User: A proline sits just where a loop runs into a helix on this target, a DF family (seleno)protein from Actinomycetes, possibly a single domain of it. How does a nanobody meet that surface?

Target: MLIQVVYFEGCPNWQITHRRLLTALEATGHAGVTVDLVAVGSPEAAAAAGFAGSPTVLVDGRDLFPDAAPVTELACRVYRSPQGLSGSPSPEVLVAALNDLPTAV

Starting nanobody: QVQLVESGGGLVQPGGSLRLSCAASGFTFSSYYFNWYRQVPGQGLEWVTSIHTDGNTYYADSVKGRFTVSRDNPKSTVSLQMNSLKPEDTGVYYCMANTLTDDGEEHWGQGTQVTVSS

A model of the two together, with the target as the first chain:
């Protein structure tokens, strides 16, 4: 299982997202899965990386949040949380999304 | 207690200018990233601009060259100068502050309305 956080340097929300993601992976039985950090600096790099705004969380090259649309603009992404809209996915949202992943054999 | 209070919104004609202000209290201002988001009617919340702790600035493509974000650490304020305003810029503008040193909580202001209409 390959997990990536794709981000744009102008939007620092990737750092807390990375921290929350590591915790959620442990809580969902994916302890020991590494997370790659992928910086994008151009619209071309964003398109090639599967970017949907910073930060984007990919699992095996697919956005963890399936309602995402591709975004080539280097911009912050908005996530929904229990408290409303946010710049980062909440721990609860990450756990729920990871638990919904198909189990690969 | 952290508080962010936006001001400076209003009604302006297309091509006009506004300057928004975000007054911050209850935290060490210089250690925070500041962000402007806007709630656009029918489109949800979108990112507008960020200013980092080192003063570096970043903008959404739709506002580049028209908007300028700045920070005044001694006065604990962030400003957004909005020039050449368009009807598409209409929305509620929110100031948001975050830092890498707390538990990742975001601090949001109440918002200020900007209306660009003839």
């Amino acid at each position: 299982m390959l997990i990536q956080v794709v981000y744009f340097e102008g939007c620092p929300n990737w750092q807390i997202t990375h921290r929350r993601l590591l915790t959620a992976l442990e809580a969902t039985g994916h302890a020991g899965v590494t997370v790659d950090l992928v910086a994008v600096g151009s619209p071309e790099a964003a398109a090639a990386a599967g970017f949907a705004g910073s930060p984007t969380v990919l699992v095996d090259g697919r956005d963890l949040f399936p309602d995402a649309a591709p975004v080539t603009e280097l911009a912050c992404r908005v996530y929904r949380s229990p408290q409303g809209l946010s710049g980062s996915p909440s721990p609860e949202v990450l756990v729920a999304a990871l638990n919904d992943l198909p189990t690969a054999v | 207690q952290v508080q962010l209070v936006e001001s400076g919104g209003g009604l302006v004609q297309p091509g006009g200018s506004l300057r928004l202000s975000c007054a911050a209290s209850g935290f060490t201002f210089s250690s925070y990233y500041f962000n402007w988001y806007r709630q656009v009617p029918g489109q949800g919340l979108e990112w507008v601009t960020s200013i980092h702790t080192d003063g570096n600035t970043y903008y959404a493509d739709s506002v580049k060259g028209r908007f300028t974000v700045s920070r005044d650490n001694p006065k604990s304020t962030v400003s957004l100068q909005m020039n050449s305003l368009k009807p598409e810029d209409t929305g509620v503008y929110y100031c948001m502050a975050n830092t890498l040193t707390d538990d990742g909580e975001e601090h949001w202001g109440q918002g200020t309305q900007v209306t660009v209409s003839s």

Reply: The proline is the target's Pro12, and the nanobody's Tyr33 rests against it. CDR2 meets the preceding loop, Phe8 to Gly10, while CDR3 reaches the helix from Asn13 to Arg20 and a loop around Ser86. Framework residues cover the target's Glu73 to Val78. Numbering is sequential along each chain, without an antibody scheme. All structures and effects of replacements here are inferred from computed models, not measured.

User: The starting nanobody is our reference. Its Tyr33 touches the target's Pro12, Leu100 touches Gln15, and the Gly104 backbone hydrogen-bonds to Arg20. Would Y33F/L100V/G104V bind any differently?

Reply: No, predicted binding is essentially the same, so the reference stays. Phe33 keeps the Pro12 contact. Val100 keeps Gln15 and adds a backbone hydrogen bond to the target's Arg19, while Val104 only grazes Arg20. Small gains and losses may cancel.

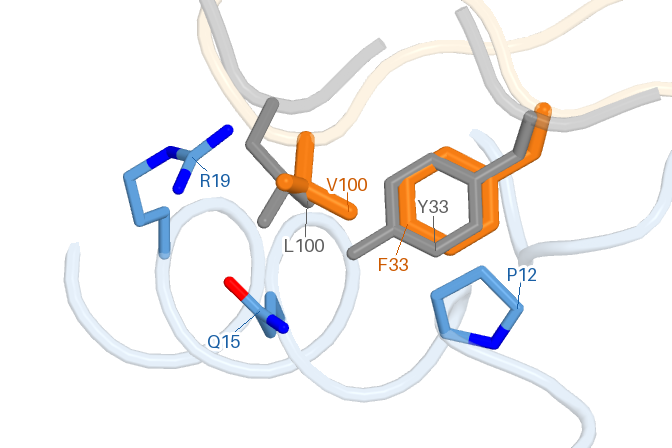
L100V and Y33F beside the target's Pro12, Gln15 and Arg19, with old side chains gray, new ones orange and target residues blue. The close-ups each come from a single predicted structure, whose polar contacts are dashed; only those that persist from model to model count as bonds in the text.

User: What happens with L100R alone, replacing the CDR3 leucine that lies against the target's Gln15?

Reply: Predicted binding stays about level, and the reference is unchanged. Arg100 still touches Gln15, probably through its flexible carbon chain. Its backbone bonds to the target's Arg19, but the nanobody's Gly104 loses its bond to Arg20, which looks like an even trade.

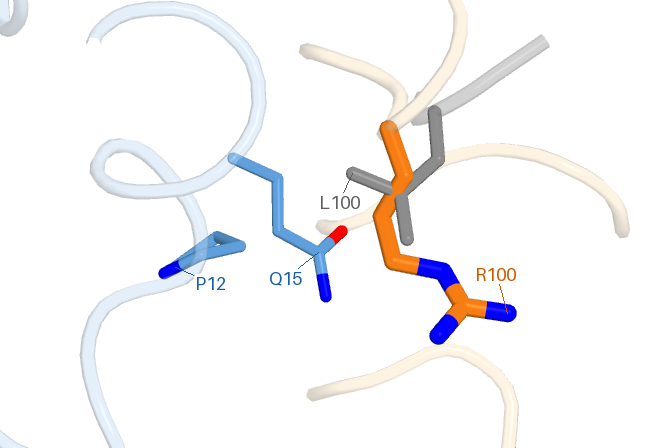
L100R with the target's Pro12 and Gln15.

User: His52 in CDR2 sits against the target's Gly10 and hydrogen-bonds to its backbone. Tighter or looser after H52W?

Reply: Much looser, by prediction. Trp52 touches the target's Pro12 but loses the hold on Gly10. Glycine leaves its backbone exposed to a close partner, and the larger indole probably cannot take up histidine's bonding position.

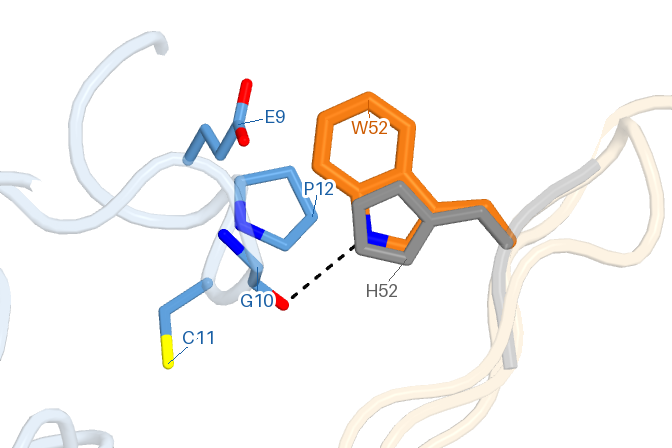
H52W with the target's Glu9, Gly10, Cys11 and Pro12.

User: Would H52T, a small polar residue in place of that Gly10 partner, bind differently from the reference?

Reply: Yes, far more weakly in the prediction. Thr52 makes no lasting contact with the target and is probably too short to reach. Together with tryptophan, this suggests the site needs histidine's particular reach and bonding geometry.

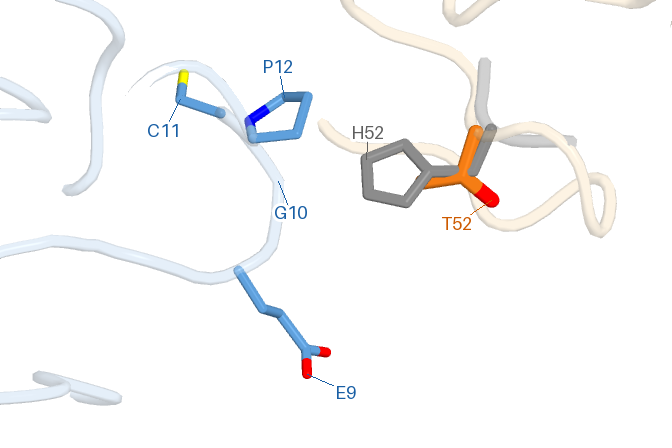
H52T with the target's loop from Glu9 to Pro12.

User: What happens with Y33W/G104Y, where the old residues touch the target's Pro12 and bond to Arg20, respectively?

Reply: Binding is expected to deteriorate. Trp33 still meets Pro12. Tyr104 hydrogen-bonds to the target's Asn13 and touches Ile16, but the backbone bond to Arg20 is gone. The added bulk may shift CDR3, though either replacement could be responsible.

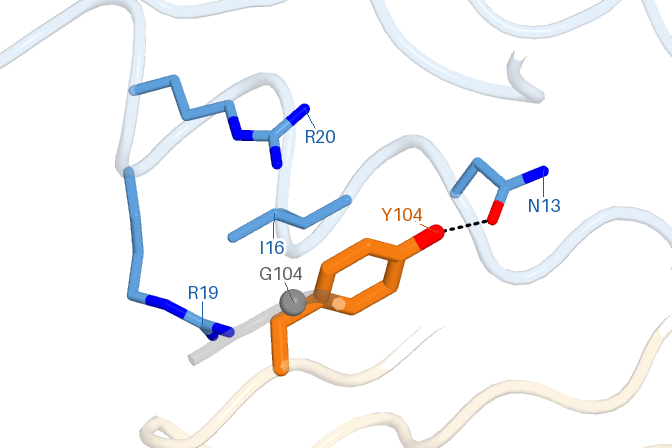
G104Y with the target's Asn13, Ile16, Arg19 and Arg20.

User: Tyr58 in CDR2 lies along the target's Phe8, Glu9 and Gly10 and hydrogen-bonds to Glu9. Tighter or looser after Y33I/Y58T, which also replaces the ring against Pro12?

Reply: Far looser, the model predicts. Ile33 retains Pro12. Thr58 touches Gly10 and bonds to its backbone, but no longer reaches Phe8 or Glu9, and the nanobody's His52 stops nestling against Gly10. Lost coverage of this loop is a plausible cause, although the pair does not isolate it.

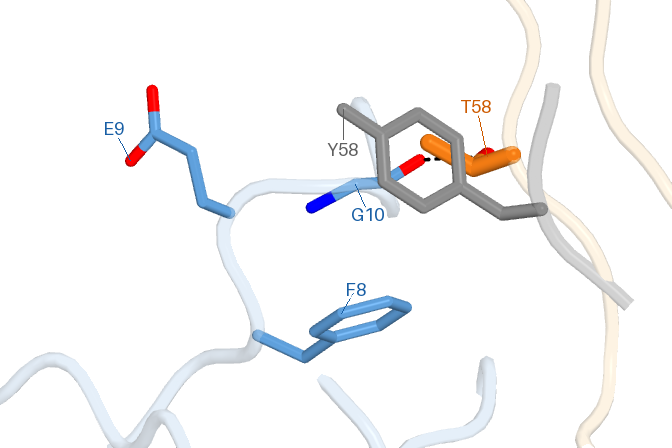
Y58T with the target's Phe8, Glu9 and Gly10.

User: Glu106 in CDR3 touches the target's Ser86 and hydrogen-bonds to it and to the Gly87 backbone. Would E106P change binding?

Reply: Yes, it is predicted to bind more strongly and becomes the reference. Pro106 gives up those bonds but stays against Ser86, and the nanobody's Trp108 now touches the target's Leu85 and bonds to its backbone. Proline restricts the chain, which may set the tryptophan in place. That apparently outweighs losing the nanobody's contacts from Asp61 to Glu73 and from Leu100 to Gln15.

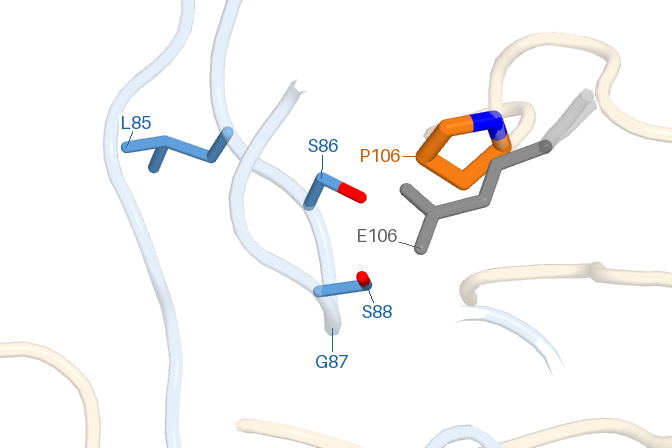
E106P with the target's Leu85, Ser86, Gly87 and Ser88.

User: In this reference, Tyr58 still spans the target's Phe8 to Gly10. What happens with Y58D?

Reply: Predicted binding deteriorates sharply. Asp58 reaches only Gly10. The nanobody's Tyr37 picks up Cys76 and Leu100 shifts from Pro12 to Gln15, but His52 and Asn98 lose their hydrogen bonds to Gly10 and Asn13. A short side chain probably cannot support this loop, and a negative charge near the target's Glu9 may add to the cost.

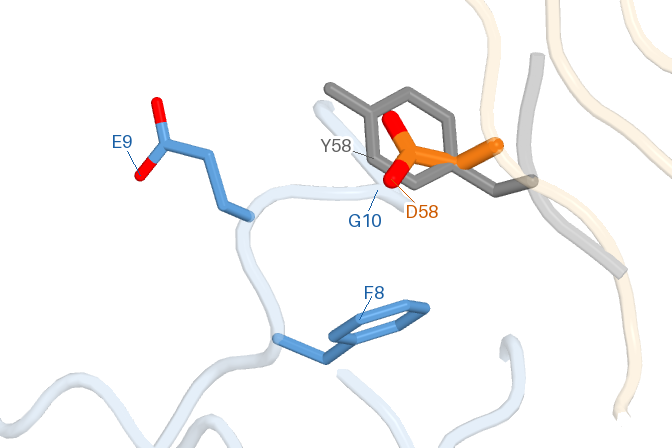
Y58D with the target's Phe8, Glu9 and Gly10.

User: Leu100 now lies against the target's Pro12 and Ile16, its backbone bonded to Arg19. Asp103 forms a salt bridge with Arg19 and a backbone bond to Arg20. Tighter or looser after L100F/D103F?

Reply: Much looser in the model. Phe100 touches Pro12 and Gln15, giving up Ile16 and Arg19, and Phe103 finds no stable partner. Removing an acid beside two arginines is probably costly, but the ring at 100 may share the blame.

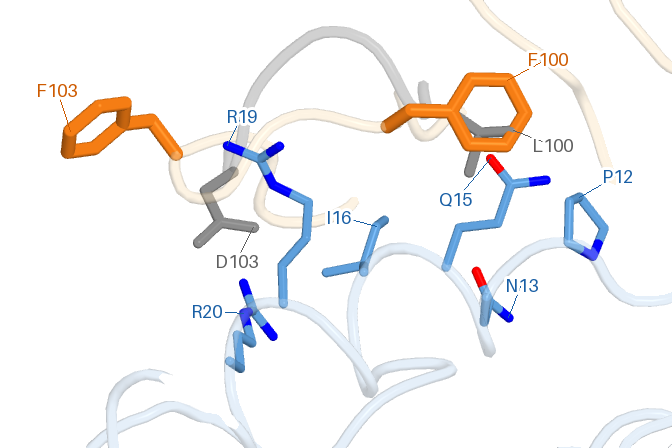
L100F and D103F with the target's Pro12, Asn13, Gln15, Ile16, Arg19 and Arg20.

User: Would L100Y alone, replacing that same contact with Pro12, Ile16 and Arg19, make a difference?

Reply: Yes, predicted binding is weaker. Tyr100 retains only the target's Pro12. Valine and arginine are tolerated in the starting background, so the difficulty may be fitting a broad, rigid ring against this helix.

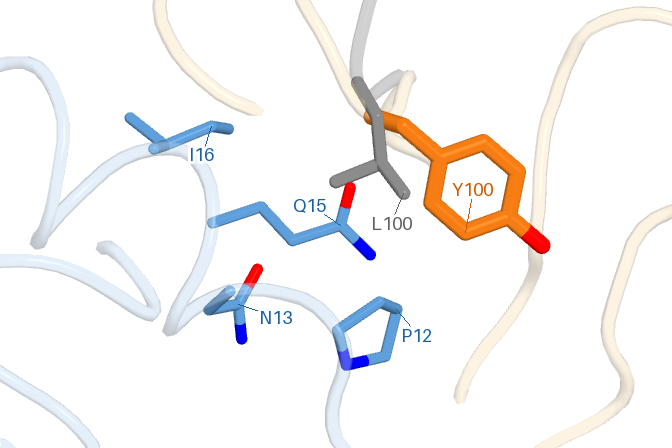
L100Y with the target's Pro12, Asn13, Gln15 and Ile16.

User: What happens when Y58S puts serine in place of the ring along the target's Phe8, Glu9 and Gly10?

Reply: Binding is expected to fall steeply. The model cannot place the nanobody reliably, so there are no new contacts to describe. Serine is uncharged, which suggests that losing the ring is damaging even without aspartate's charge.

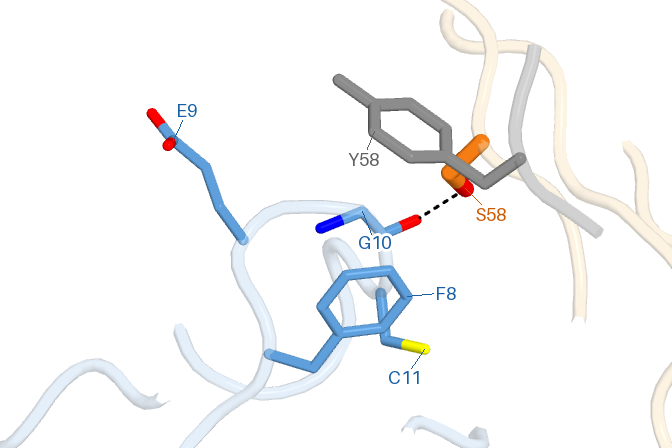
Y58S with the target's Phe8, Glu9, Gly10 and Cys11.

User: Tyr33 touches the target's Pro12 and now bonds to Asn13, Asp103 engages Arg19 and Arg20, and Pro106 rests on Ser86. Tighter or looser after Y33Q/D103R/P106Y?

Reply: Far looser by prediction, with no dependable binding arrangement. Arg103 would bring positive charge toward the target's arginines, while the other replacements remove a ring beside Pro12 and the proline's restraint. Any of these could contribute.

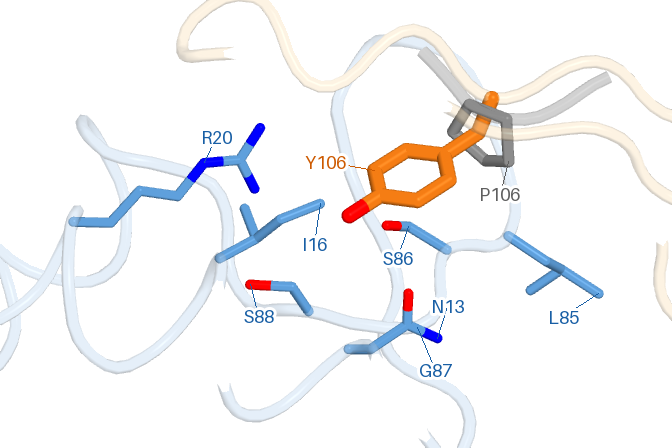
P106Y with the target's Asn13, Ile16, Arg20 and Leu85 to Ser88.

User: Ser50 in CDR2 only brushes the target's Gly10 and Cys76, and Asn98 in CDR3 hydrogen-bonds to Asn13. Would S50I/N98F bind differently?

Reply: Yes, more strongly in the prediction, and both replacements enter the reference. Phe98 lies against the target's Pro12 and Asn13, and Ile50 lightly touches Gly10 and Pro12. The nanobody's Tyr33 loses its bond to Asn13, Trp47 leaves Phe8, and His52 leaves Pro12. More nonpolar cover around the proline may compensate, though neither replacement can be credited alone.

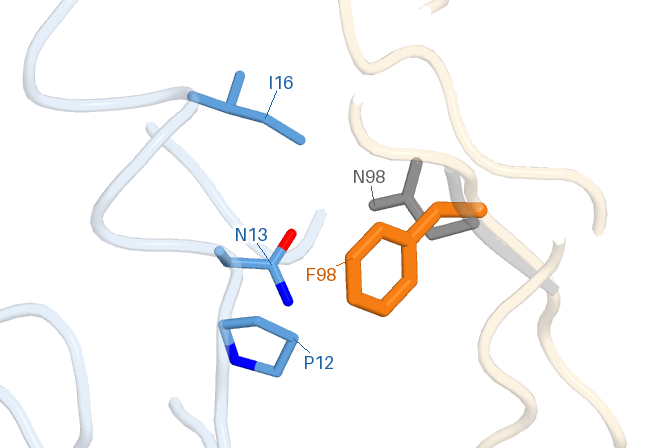
N98F with the target's Pro12, Asn13 and Ile16.

User: Besides those light Ile50 contacts, Met96 skims the target's Gly87, and Leu100 touches Pro12, Gln15 and Ile16 and bonds to Arg19. What happens with I50Y/M96L/L100K?

Reply: Predicted binding deteriorates greatly, and the model settles on no trustworthy complex. Tyr50 might crowd the interface, or Lys100 might sit poorly near the target's Arg19, although arginine is tolerated at 100 in the starting design. No contacts are available to decide.

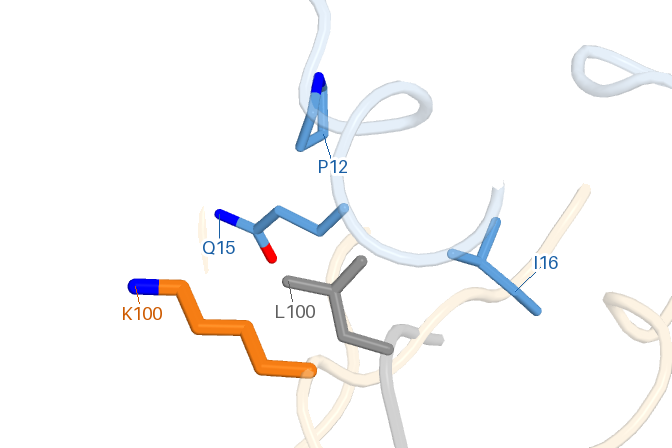
L100K with the target's Pro12, Gln15 and Ile16.

User: Glu105 forms a salt bridge with the target's Arg20. Tighter or looser after L100Y/E105D, which also replaces the leucine along the helix?

Reply: Looser, the model suggests. Tyr100 keeps the target's Gln15, Ile16 and Arg19 but loses Pro12. Asp105 touches Gln83 and lacks the salt bridge, perhaps because it is shorter. Since L100Y is unfavorable alone in an earlier background, the cost of E105D remains uncertain.

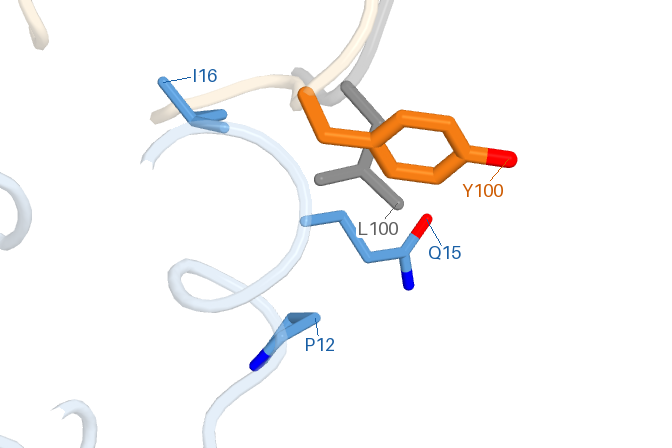
L100Y with the target's Pro12, Gln15 and Ile16.

User: In CDR1, Tyr33 touches the target's Pro12 and Asn35 just grazes Cys76, while Gly104 in CDR3 hardly meets Arg20. Would Y33H/N35Y/G104S bind differently?

Reply: Yes, it is predicted to bind more strongly and becomes the reference. His33 keeps Pro12, and the Ser104 backbone bonds to Arg20. Tyr35 reaches both Cys76 and Asn13, hydrogen-bonding to the latter. Elsewhere in the nanobody, Trp47 regains Phe8, Ile50 settles against Pro12 and Tyr58 bonds to Glu9, although Tyr58 leaves Phe8 and Phe98 leaves Pro12. Tyr35 plausibly fills a gap between two parts of the target, but its share of the gain is not isolated.

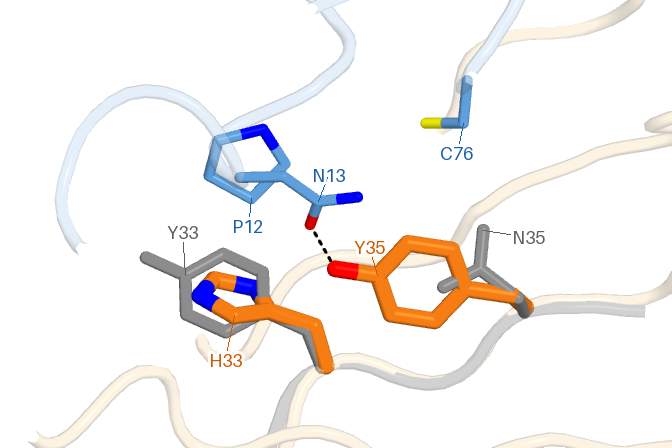
N35Y and Y33H with the target's Pro12, Asn13 and Cys76.

User: Which design is best overall?

Reply: This latest reference, carrying Y33H/N35Y/S50I/N98F/G104S/E106P. Its modelled interface is confident and its predicted binding is far better than at the start.

Final nanobody: QVQLVESGGGLVQPGGSLRLSCAASGFTFSSYHFYWYRQVPGQGLEWVTIIHTDGNTYYADSVKGRFTVSRDNPKSTVSLQMNSLKPEDTGVYYCMAFTLTDDSEPHWGQGTQVTVSS

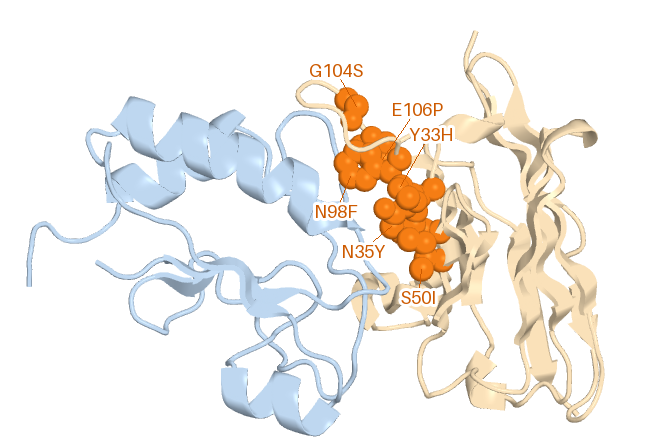
The whole final complex, with the target pale blue, the nanobody pale orange and side chains that differ from the start as orange spheres.

User: What does this target want from a binder?

Reply: The predictions most clearly favor keeping the nanobody's His52 and Tyr58 on the target's Glu9 and Gly10 loop, the histidine bonding to exposed backbone and the tyrosine supplying a broad ring. Around the target's Pro12, Asn13 and Ile16, they favor a modest ring at 33, nonpolar Ile50, Phe98 and Leu100, and Tyr35 reaching across to Cys76, although the support for the new residues comes from combined replacements.

The target's Arg19 and Arg20 appear to suit an acidic CDR3, with Asp102 and Glu105 forming the final salt bridges and Ser104 offering its backbone. Pro106 is favored beside the target's Ser86, with Trp108 against Leu85, while framework Tyr37 and Trp47 cover the stretch around Cys76.

The predictions argue against tryptophan or threonine at 52, short side chains at 58 and aromatic rings at 100, and, less certainly, against replacing Asp103 or putting a bulky ring at 50 or 104.